Biochemist: How does a nanobody grip a helical surface that mixes greasy leucines and methionine with polar glutamine, serine and arginine? That is the problem on FliS, a flagellar secretion chaperone from Gammaproteobacteria.

Target: MGFGYGAGAYQQVRSHGGVESADPHGLITLLMDGALERLVKARAHMLRGEVAAKGETISRCIEIIGGLRDSLDPKVDTAMVERLDSLYEYMSRRLLQANLRDDADILDEVSGLLQQLRDSWVQIAPVARAVGA

Starting nanobody: QVQLQESGGGLVQAGGSLRLSCAAAGRSFSNSDMGWFRQAPGKEREFVGTMLSSSDFTYYADSVKGRFIISRDNAKNTVYLQMNSLKPEDTAVYYCAASRNIFSLFGVPDYWGQGTQVTVSS

Co-folded model of the target and the binder:
Amino acid sequence: MGFGYGAGAYQQVRSHGGVESADPHGLITLLMDGALERLVKARAHMLRGEVAAKGETISRCIEIIGGLRDSLDPKVDTAMVERLDSLYEYMSRRLLQANLRDDADILDEVSGLLQQLRDSWVQIAPVARAVGA
Amino acid sequence: QVQLQESGGGLVQAGGSLRLSCAAAGRSFSNSDMGWFRQAPGKEREFVGTMLSSSDFTYYADSVKGRFIISRDNAKNTVYLQMNSLKPEDTAVYYCAASRNIFSLFGVPDYWGQGTQVTVSS
């Protein structure tokens, strides 16, 4: 059964003041979707020559990627987490280059990588969901 | 489902170069990310490097950084491992691996080739 592998790659996210239990798998998905949305917006700003909006949107995307990196839990699989961290670091470096060079192809590259990550992540069903079938 | 076939192994002197190939067959290659692993005699299989299908991103084990280069030819469904400045410590059976999921690729890949022997003589 391939489901569930890698599901523990990120720390369980718990809201300190929240009464509602957070869905850690869903929270990571929301971060990935938020970064993807900003890449679409950044690309549009870049093509329209909206320099300040482009820079702000790219910076926000880099911050979200930083949040994904900070959420990684190496205790589950240290080698996998190191490789994921390296991929996220690469994305951040490429986004800085995209911003500096006004290079929409780099935005497309990072968007493709993040889409692959998101697709892989949603394939990983929570164990409780699999048992409930 | 994915059939992987390594080639290009052999005997080479220290300081030399060798290029391994891994051809994917039996299904669509475009959705598979590829990695290289190796196993020296008496040792556990170790990660060498990986390349994602959607970008030029590569990630290498520290022991091979700067010496090994992964590339791909999507038209031929083939991934390459260019090995330069080879050392006797690089002697191993080299395995091509693939996964449909980035997490399994970075962890324990789903599909493996049969391996190709690389021997580096001093």
């Amino acid at each position: 059964m391939g489901f569930g592998y890698g599901a523990g790659a990120y720390q369980q996210v718990r809201s300190h003041g929240g009464v509602e239990s957070a869905d850690p798998h869903g929270l990571i998905t929301l971060l990935m979707d938020g970064a993807l949305e900003r890449l679409v917006k950044a690309r549009a700003h870049m093509l329209r020559g909206e320099v300040a909006a482009k820079g702000e949107t790219i910076s926000r995307c880099i911050e979200i990627i930083g949040g994904l990196r900070d959420s990684l839990d190496p205790k589950v699989d240290t080698a996998m987490v190191e490789r994921l961290d390296s991929l996220y670091e690469y994305m951040s470096r490429r986004l800085l280059q995209a911003n500096l060079r006004d290079d929409a192809d780099i935005l497309d590259e990072v968007s493709g990588l993040l889409q692959q990550l998101r697709d892989s992540w949603v394939q990983i069903a929570p164990v409780a969901r699999a048992v409930g079938a | 489902q994915v059939q992987l076939q390594e080639s290009g192994g052999g005997l080479v002197q220290a300081g030399g170069s060798l290029r391994l190939s891994c051809a994917a067959a039996g299904r669509s290659f475009s959705n598979s990310d590829m990695g290289w692993f190796r196993q020296a005699p008496g040792k556990e299989r170790e990660f060498v490097g990986t390349m994602l299908s959607s970008s030029d991103f590569t990630y290498y084990a520290d022991s091979v950084k700067g010496r090994f280069i992964i590339s791909r030819d999507n038209a031929k469904n083939t991934v390459y491992l260019q090995m330069n400045s080879l050392k006797p410590e690089d002697t191993a059976v080299y395995y091509c691996a693939a996964s449909r999921n980035i997490f399994s690729l970075f962890g324990v890949p789903d599909y493996w080739g049969q391996g190709t022997q690389v021997t580096v003589s001093s």

Structural biologist: It has to cover the hydrocarbon while giving buried polar groups partners. Every structure here, and every gain, loss or tie, is a computed estimate rather than a measurement. Numbering is sequential along each chain.

Biochemist: What does phenylalanine 103 to arginine do in the nanobody's CDR3?

Structural biologist: It ranks far worse, with no reliable binding mode. Phe103 nestles among the target's Met80, Leu84, Trp121 and Ile124, probably a costly place to bury charge.

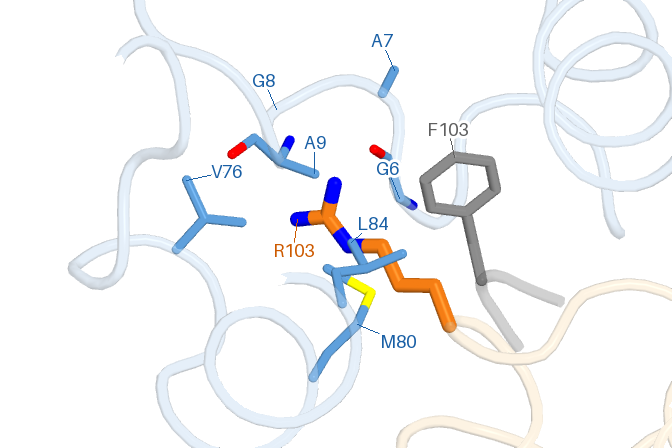
Phenylalanine 103 to arginine, overlaid on the earlier pose near Met80 and Leu84, with the old side chain gray, the new orange and target residues blue. Each close-up shows one of several predicted models, with close polar atoms joined by dashes; the text counts only contacts that most of the models share.

Biochemist: And isoleucine 102 to glutamine, phenylalanine 103 to tyrosine and valine 108 to isoleucine, all in CDR3?

Structural biologist: That candidate ranks worse. The nanobody shifts, and Tyr103 trades the hydrophobic pocket for a hydrogen bond to target Gln123. Gln102 loses target Leu117, and Ile108 loses target Tyr5. Added polarity may be responsible, but no substitution is isolated.

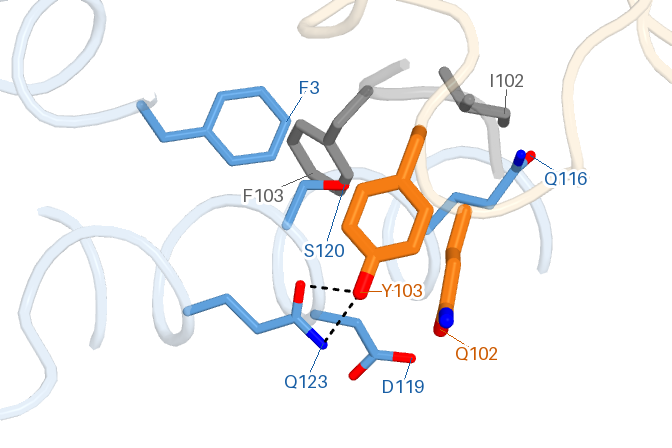
Phenylalanine 103 to tyrosine and isoleucine 102 to glutamine in the new pose, near Gln116, Ser120 and Gln123.

Biochemist: Phenylalanine 106 to threonine, in the same loop?

Structural biologist: This is expected to hurt badly, and the placement becomes uncertain. The ring covers the target's Met80, Arg83, Leu84 and Leu87, a span that threonine is presumably too small to fill.

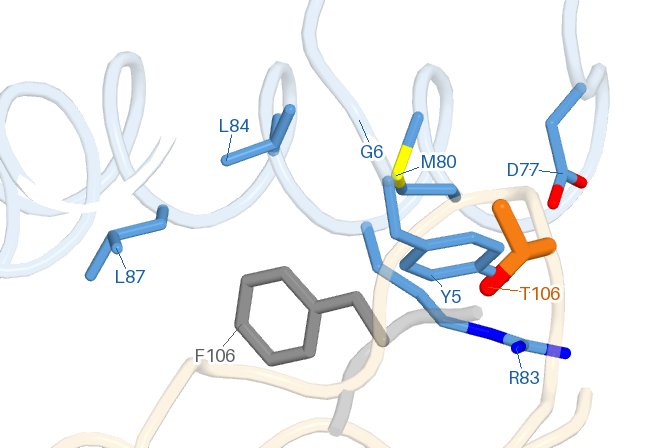
Phenylalanine 106 to threonine, overlaid on the earlier pose near Met80, Arg83, Leu84 and Leu87.

Biochemist: What about leucine 52 to proline and tyrosine 59 to arginine in CDR2, with serine 104 to tyrosine in CDR3?

Structural biologist: Together they rank far worse, without a dependable pose. Proline could distort the backbone where Leu52 meets target Leu87 and Leu113, and Arg59 could repel target Arg83. Ser104 only grazes the target.

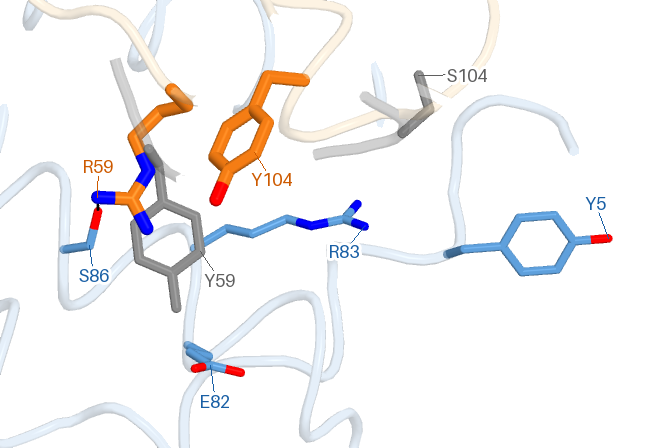
Tyrosine 59 to arginine and serine 104 to tyrosine, near Tyr5, Arg83 and Ser86.

Biochemist: Leucine 52 to tryptophan alone?

Structural biologist: It ranks far worse, and no convincing complex forms. The space by target Leu87 and Leu113 seems to suit leucine better than a bulky double ring.

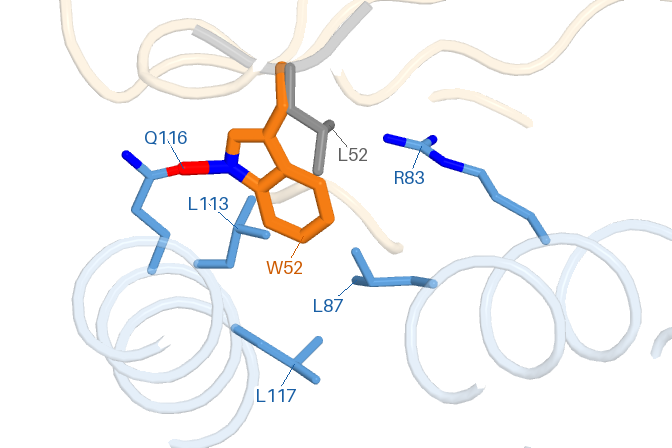
Leucine 52 to tryptophan, near Leu87, Leu113 and Gln116.

Biochemist: Aspartate 56 to methionine in CDR2, with isoleucine 102 to leucine and serine 104 to methionine?

Structural biologist: The combination is expected to hurt. Both methionines stay peripheral. Leu102 reaches target Leu113 but drops its backbone hydrogen bond to target Ser120. Despite new contacts elsewhere, the nanobody's Leu52 loses both leucine partners, so the added grease apparently disturbs the fit.

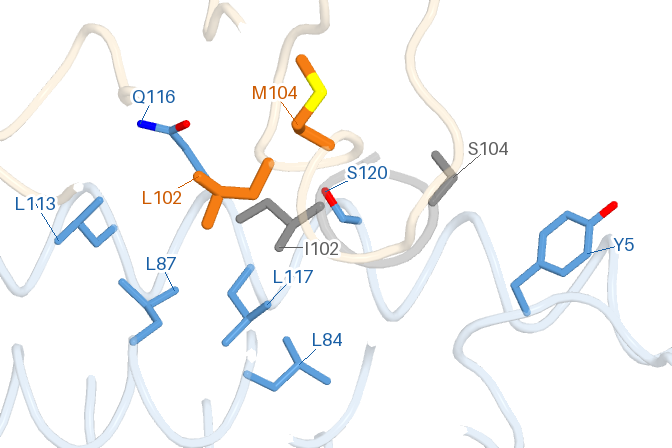
Isoleucine 102 to leucine and serine 104 to methionine, near Leu113, Leu117 and Ser120.

Biochemist: Tyrosine 59 to tryptophan?

Structural biologist: That ranks far worse, leaving the docking unresolved. Tyr59 lies against the target's Arg83 and Ser86, where a wider ring may not fit.

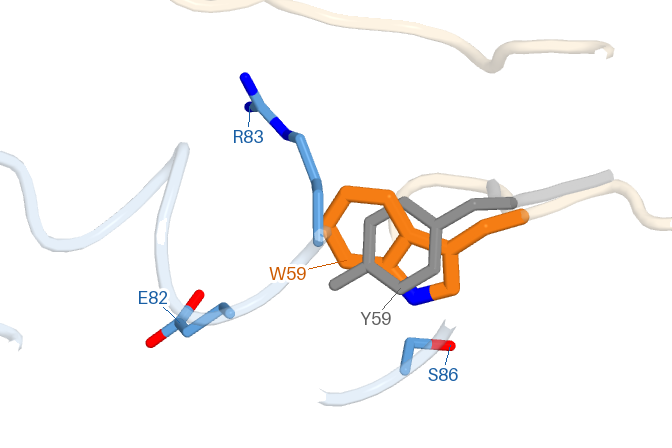
Tyrosine 59 to tryptophan, overlaid on the earlier pose near Glu82, Arg83 and Ser86.

Biochemist: Aspartate 33 to asparagine, in CDR1?

Structural biologist: This ranks better and becomes the working design. Asn33 keeps the hydrogen bond to target Gln116, and a neutral amide is plausibly cheaper to bury than a carboxylate. The nanobody's Ser53 replaces Ser54 as another Gln116 partner, while Phe103 exchanges target Ala9 for Gly6 and Leu117.

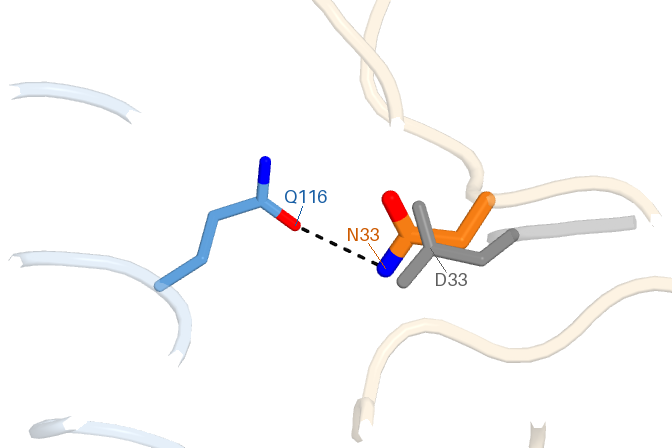
Aspartate 33 to asparagine, beside Gln116.

Biochemist: Valine 108 to threonine?

Structural biologist: It ranks about the same, so the working design keeps valine. Either side chain only brushes target Tyr5, which may explain the indifference.

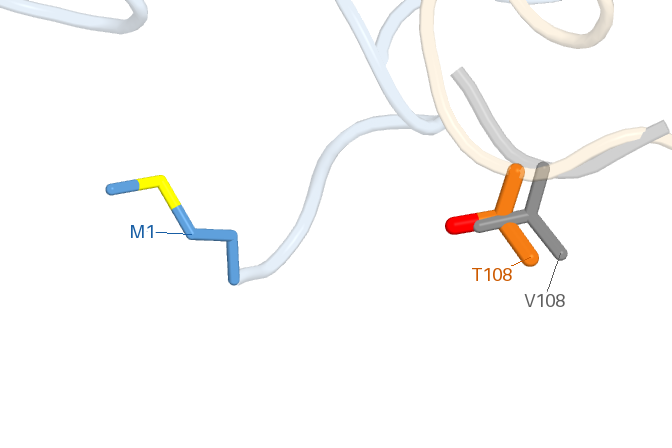
Valine 108 to threonine, near Met1.

Biochemist: Phenylalanine 57 to valine in CDR2, with arginine 100 to leucine and phenylalanine 103 to arginine in CDR3?

Structural biologist: These rank far worse. The nanobody binds differently in the model, with Val57 leaving the target's Ser86, Leu87 and Tyr90 for another patch. Neither Leu100 nor Arg103 holds a contact, and Arg103 already hurts by itself.

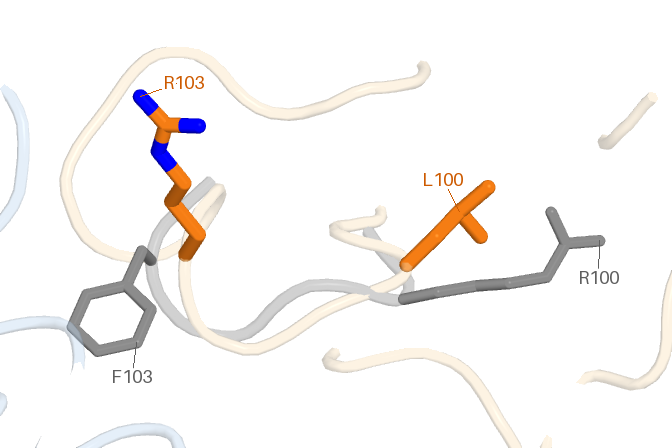
Phenylalanine 103 to arginine and arginine 100 to leucine in the new pose, with no target residue close enough to draw.

Biochemist: Serine 55 to methionine in CDR2, plus phenylalanine 57 to glutamine and arginine 100 to glutamine?

Structural biologist: The set is expected to hurt greatly, yielding no trustworthy pose. Glutamine removes the ring lying against target Leu87 and Tyr90, and methionine may crowd target Leu113. Their shares cannot be separated.

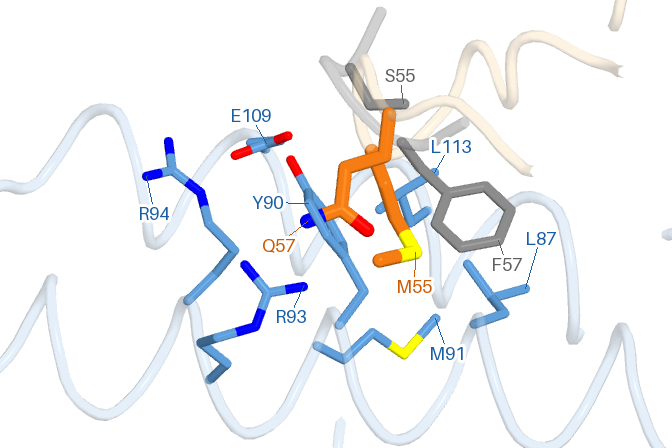
Serine 55 to methionine and phenylalanine 57 to glutamine, overlaid on the earlier pose near Leu87, Tyr90 and Leu113.

Biochemist: Tyrosine 59 to phenylalanine, phenylalanine 103 to tryptophan and glycine 107 to glutamine?

Structural biologist: This candidate ranks far worse. Phe59 adds target Glu82, Gln107 meets target Tyr5 and Met80, and Trp103 retains most of the pocket. However, the nanobody's Asn101 loses its hydrogen bonds to target Ser120 and Gln123, perhaps because the extra bulk displaces CDR3.

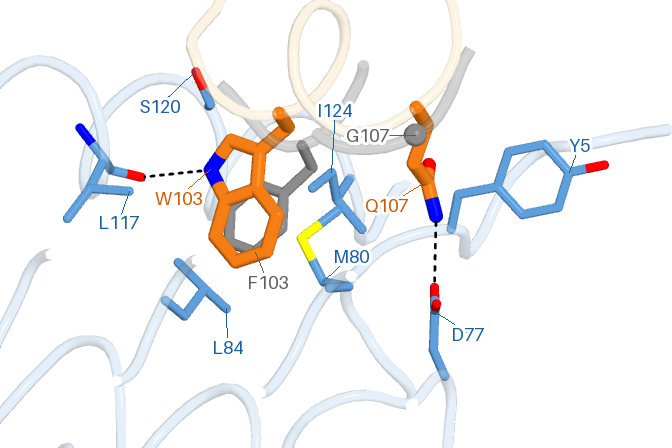
Phenylalanine 103 to tryptophan and glycine 107 to glutamine, near Tyr5, Met80, Leu84 and Ser120.

Biochemist: Serine 55 to alanine, tyrosine 59 to leucine and phenylalanine 106 to tryptophan?

Structural biologist: They are expected to help, and all enter the working design. Trp106 reaches target Leu87, which Phe106 no longer does in the Asn33 design, and keeps the backbone hydrogen bond to target Arg83. Leu59 holds Arg83 but releases Ser86, Ala55 adds target Glu109, and the nanobody's Ser54 regains Gln116. Fuller hydrophobic coverage is plausible, though the credit belongs to the group.

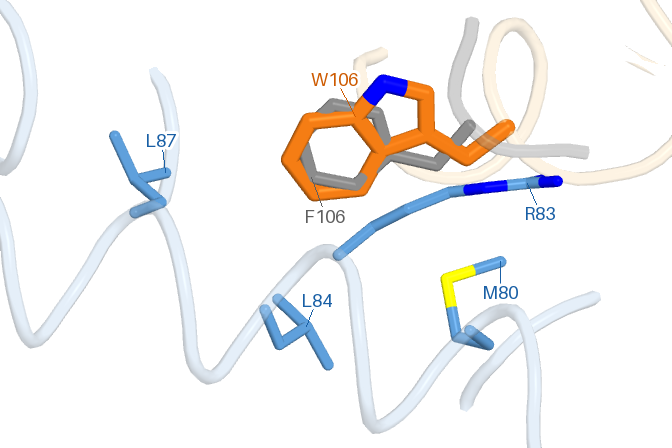
Phenylalanine 106 to tryptophan, against Met80, Arg83, Leu84 and Leu87.

Biochemist: Isoleucine 102 to threonine?

Structural biologist: It ranks far worse, with no credible placement. Ile102 rests on the target's Gln116 and Leu117. Threonine keeps the branching but is smaller and polar, probably a poor cover for leucine.

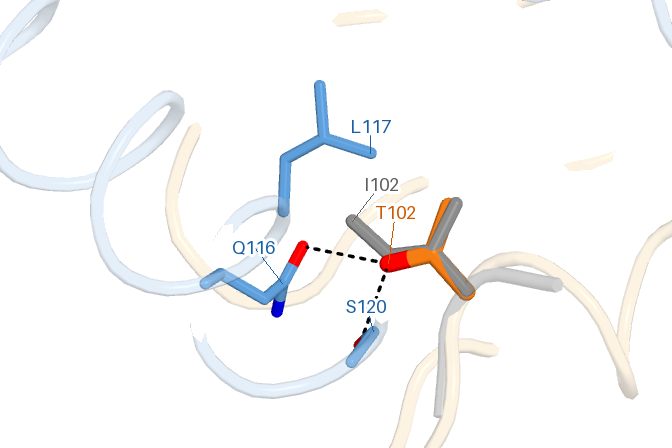
Isoleucine 102 to threonine, near Gln116, Leu117 and Ser120.

Biochemist: Serine 32 to tyrosine in CDR1, with arginine 100 to lysine and valine 108 to threonine?

Structural biologist: This ranks better, and the working design takes all three. Tyr32 and Thr108 make no lasting target contact, and Lys100 skims target Gln116 and Ser120 as arginine does. The contacts do not explain the gain.

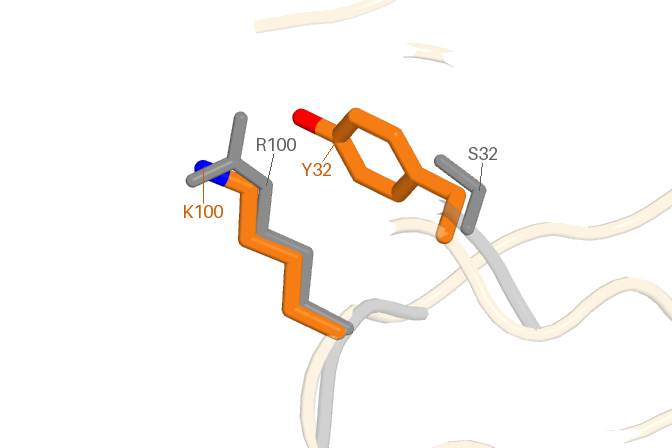
Arginine 100 to lysine and serine 32 to tyrosine, with no target residue near enough to show.

Biochemist: Asparagine 33 to proline, leucine 59 to tyrosine and tryptophan 106 to phenylalanine?

Structural biologist: That is expected to hurt a great deal. Pro33 cannot keep the hydrogen bond to target Gln116, Phe106 loses target Leu87, and Asn101 loses its bond to the target's Ser120 backbone. Tyr59 regains target Ser86. Two substitutions restore earlier residues, making proline a suspect, though it is not isolated.

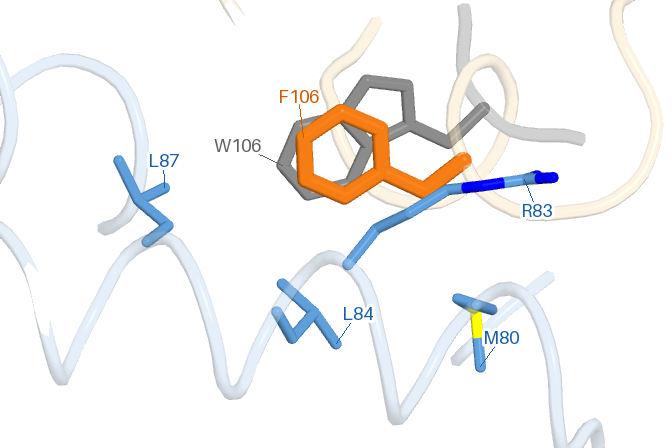
Tryptophan 106 to phenylalanine, near Met80, Arg83, Leu84 and Leu87.

Biochemist: Serine 54 to asparagine in CDR2, with phenylalanine 103 to isoleucine and threonine 108 to tyrosine?

Structural biologist: They rank far worse. The pose moves, Asn54 loses target Gln116, and Tyr108 finds no partner. Ile103 gives up the target's Met80, Leu84, Trp121 and Ile124, suggesting that this pocket needs shape as well as hydrophobicity.

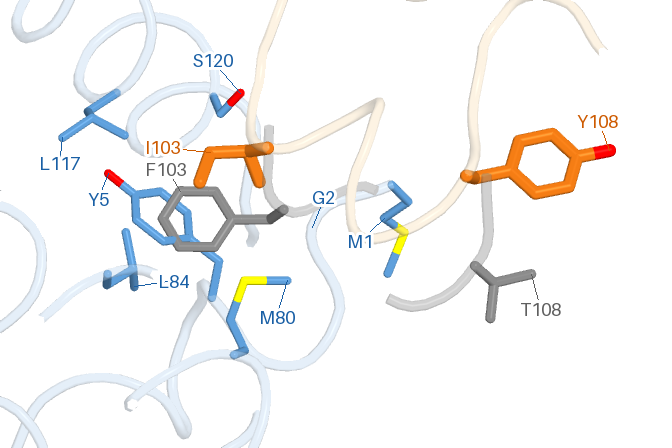
Phenylalanine 103 to isoleucine and threonine 108 to tyrosine, near Tyr5, Leu117 and Ser120.

Biochemist: Leucine 52 to phenylalanine?

Structural biologist: It is expected to hurt severely. The ring keeps target Leu87 and Leu113 and adds Gln116, but Ile102 loses target Gln116 and Leu117, and Trp106 loses its hydrogen bond to Arg83. The bulk seems to push CDR3 aside.

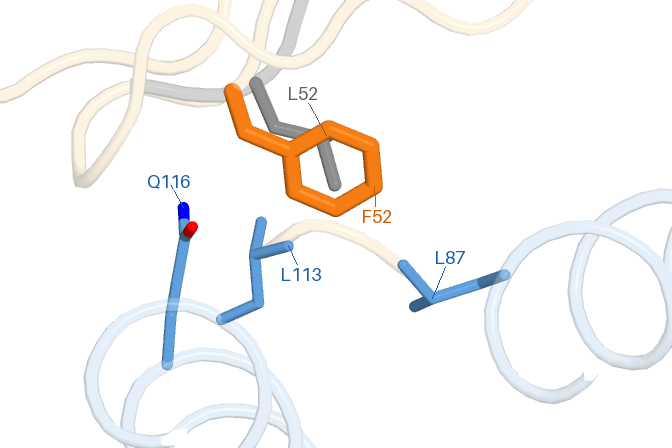
Leucine 52 to phenylalanine, against Leu87, Leu113 and Gln116.

Biochemist: Which design comes out on top?

Structural biologist: The one carrying Tyr32, Asn33, Ala55, Leu59, Lys100, Trp106 and Thr108. It ranks far better than the start, with a confidently predicted interface.

Final nanobody: QVQLQESGGGLVQAGGSLRLSCAAAGRSFSNYNMGWFRQAPGKEREFVGTMLSSADFTLYADSVKGRFIISRDNAKNTVYLQMNSLKPEDTAVYYCAASKNIFSLWGTPDYWGQGTQVTVSS

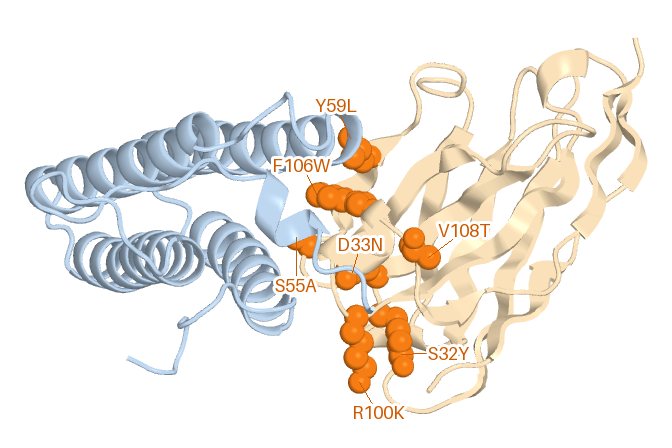
The final complex, with the target pale blue, the nanobody pale orange and side chains that differ from the start as orange spheres.

Biochemist: So what does FliS want from a binder?

Structural biologist: The predictions favor a closely fitted hydrophobic core: Phe103 in the target's Met80, Leu84 and Trp121 pocket, a large aromatic at 106 across Arg83 and Leu87, Ile102 on Leu117, and Leu52 against Leu87 and Leu113. Phe57 covers target Tyr90, though it is never varied alone. Around that core they favor neutral hydrogen bonders, with Asn33, Ser53 and Ser54 meeting target Gln116, and Asn101 meeting Ser120 and Gln123. They disfavor charge at 103, small polar residues at 102 or 106, aromatics at 52, tryptophan at 59, and added bulk that gains one contact by dislodging its neighbors.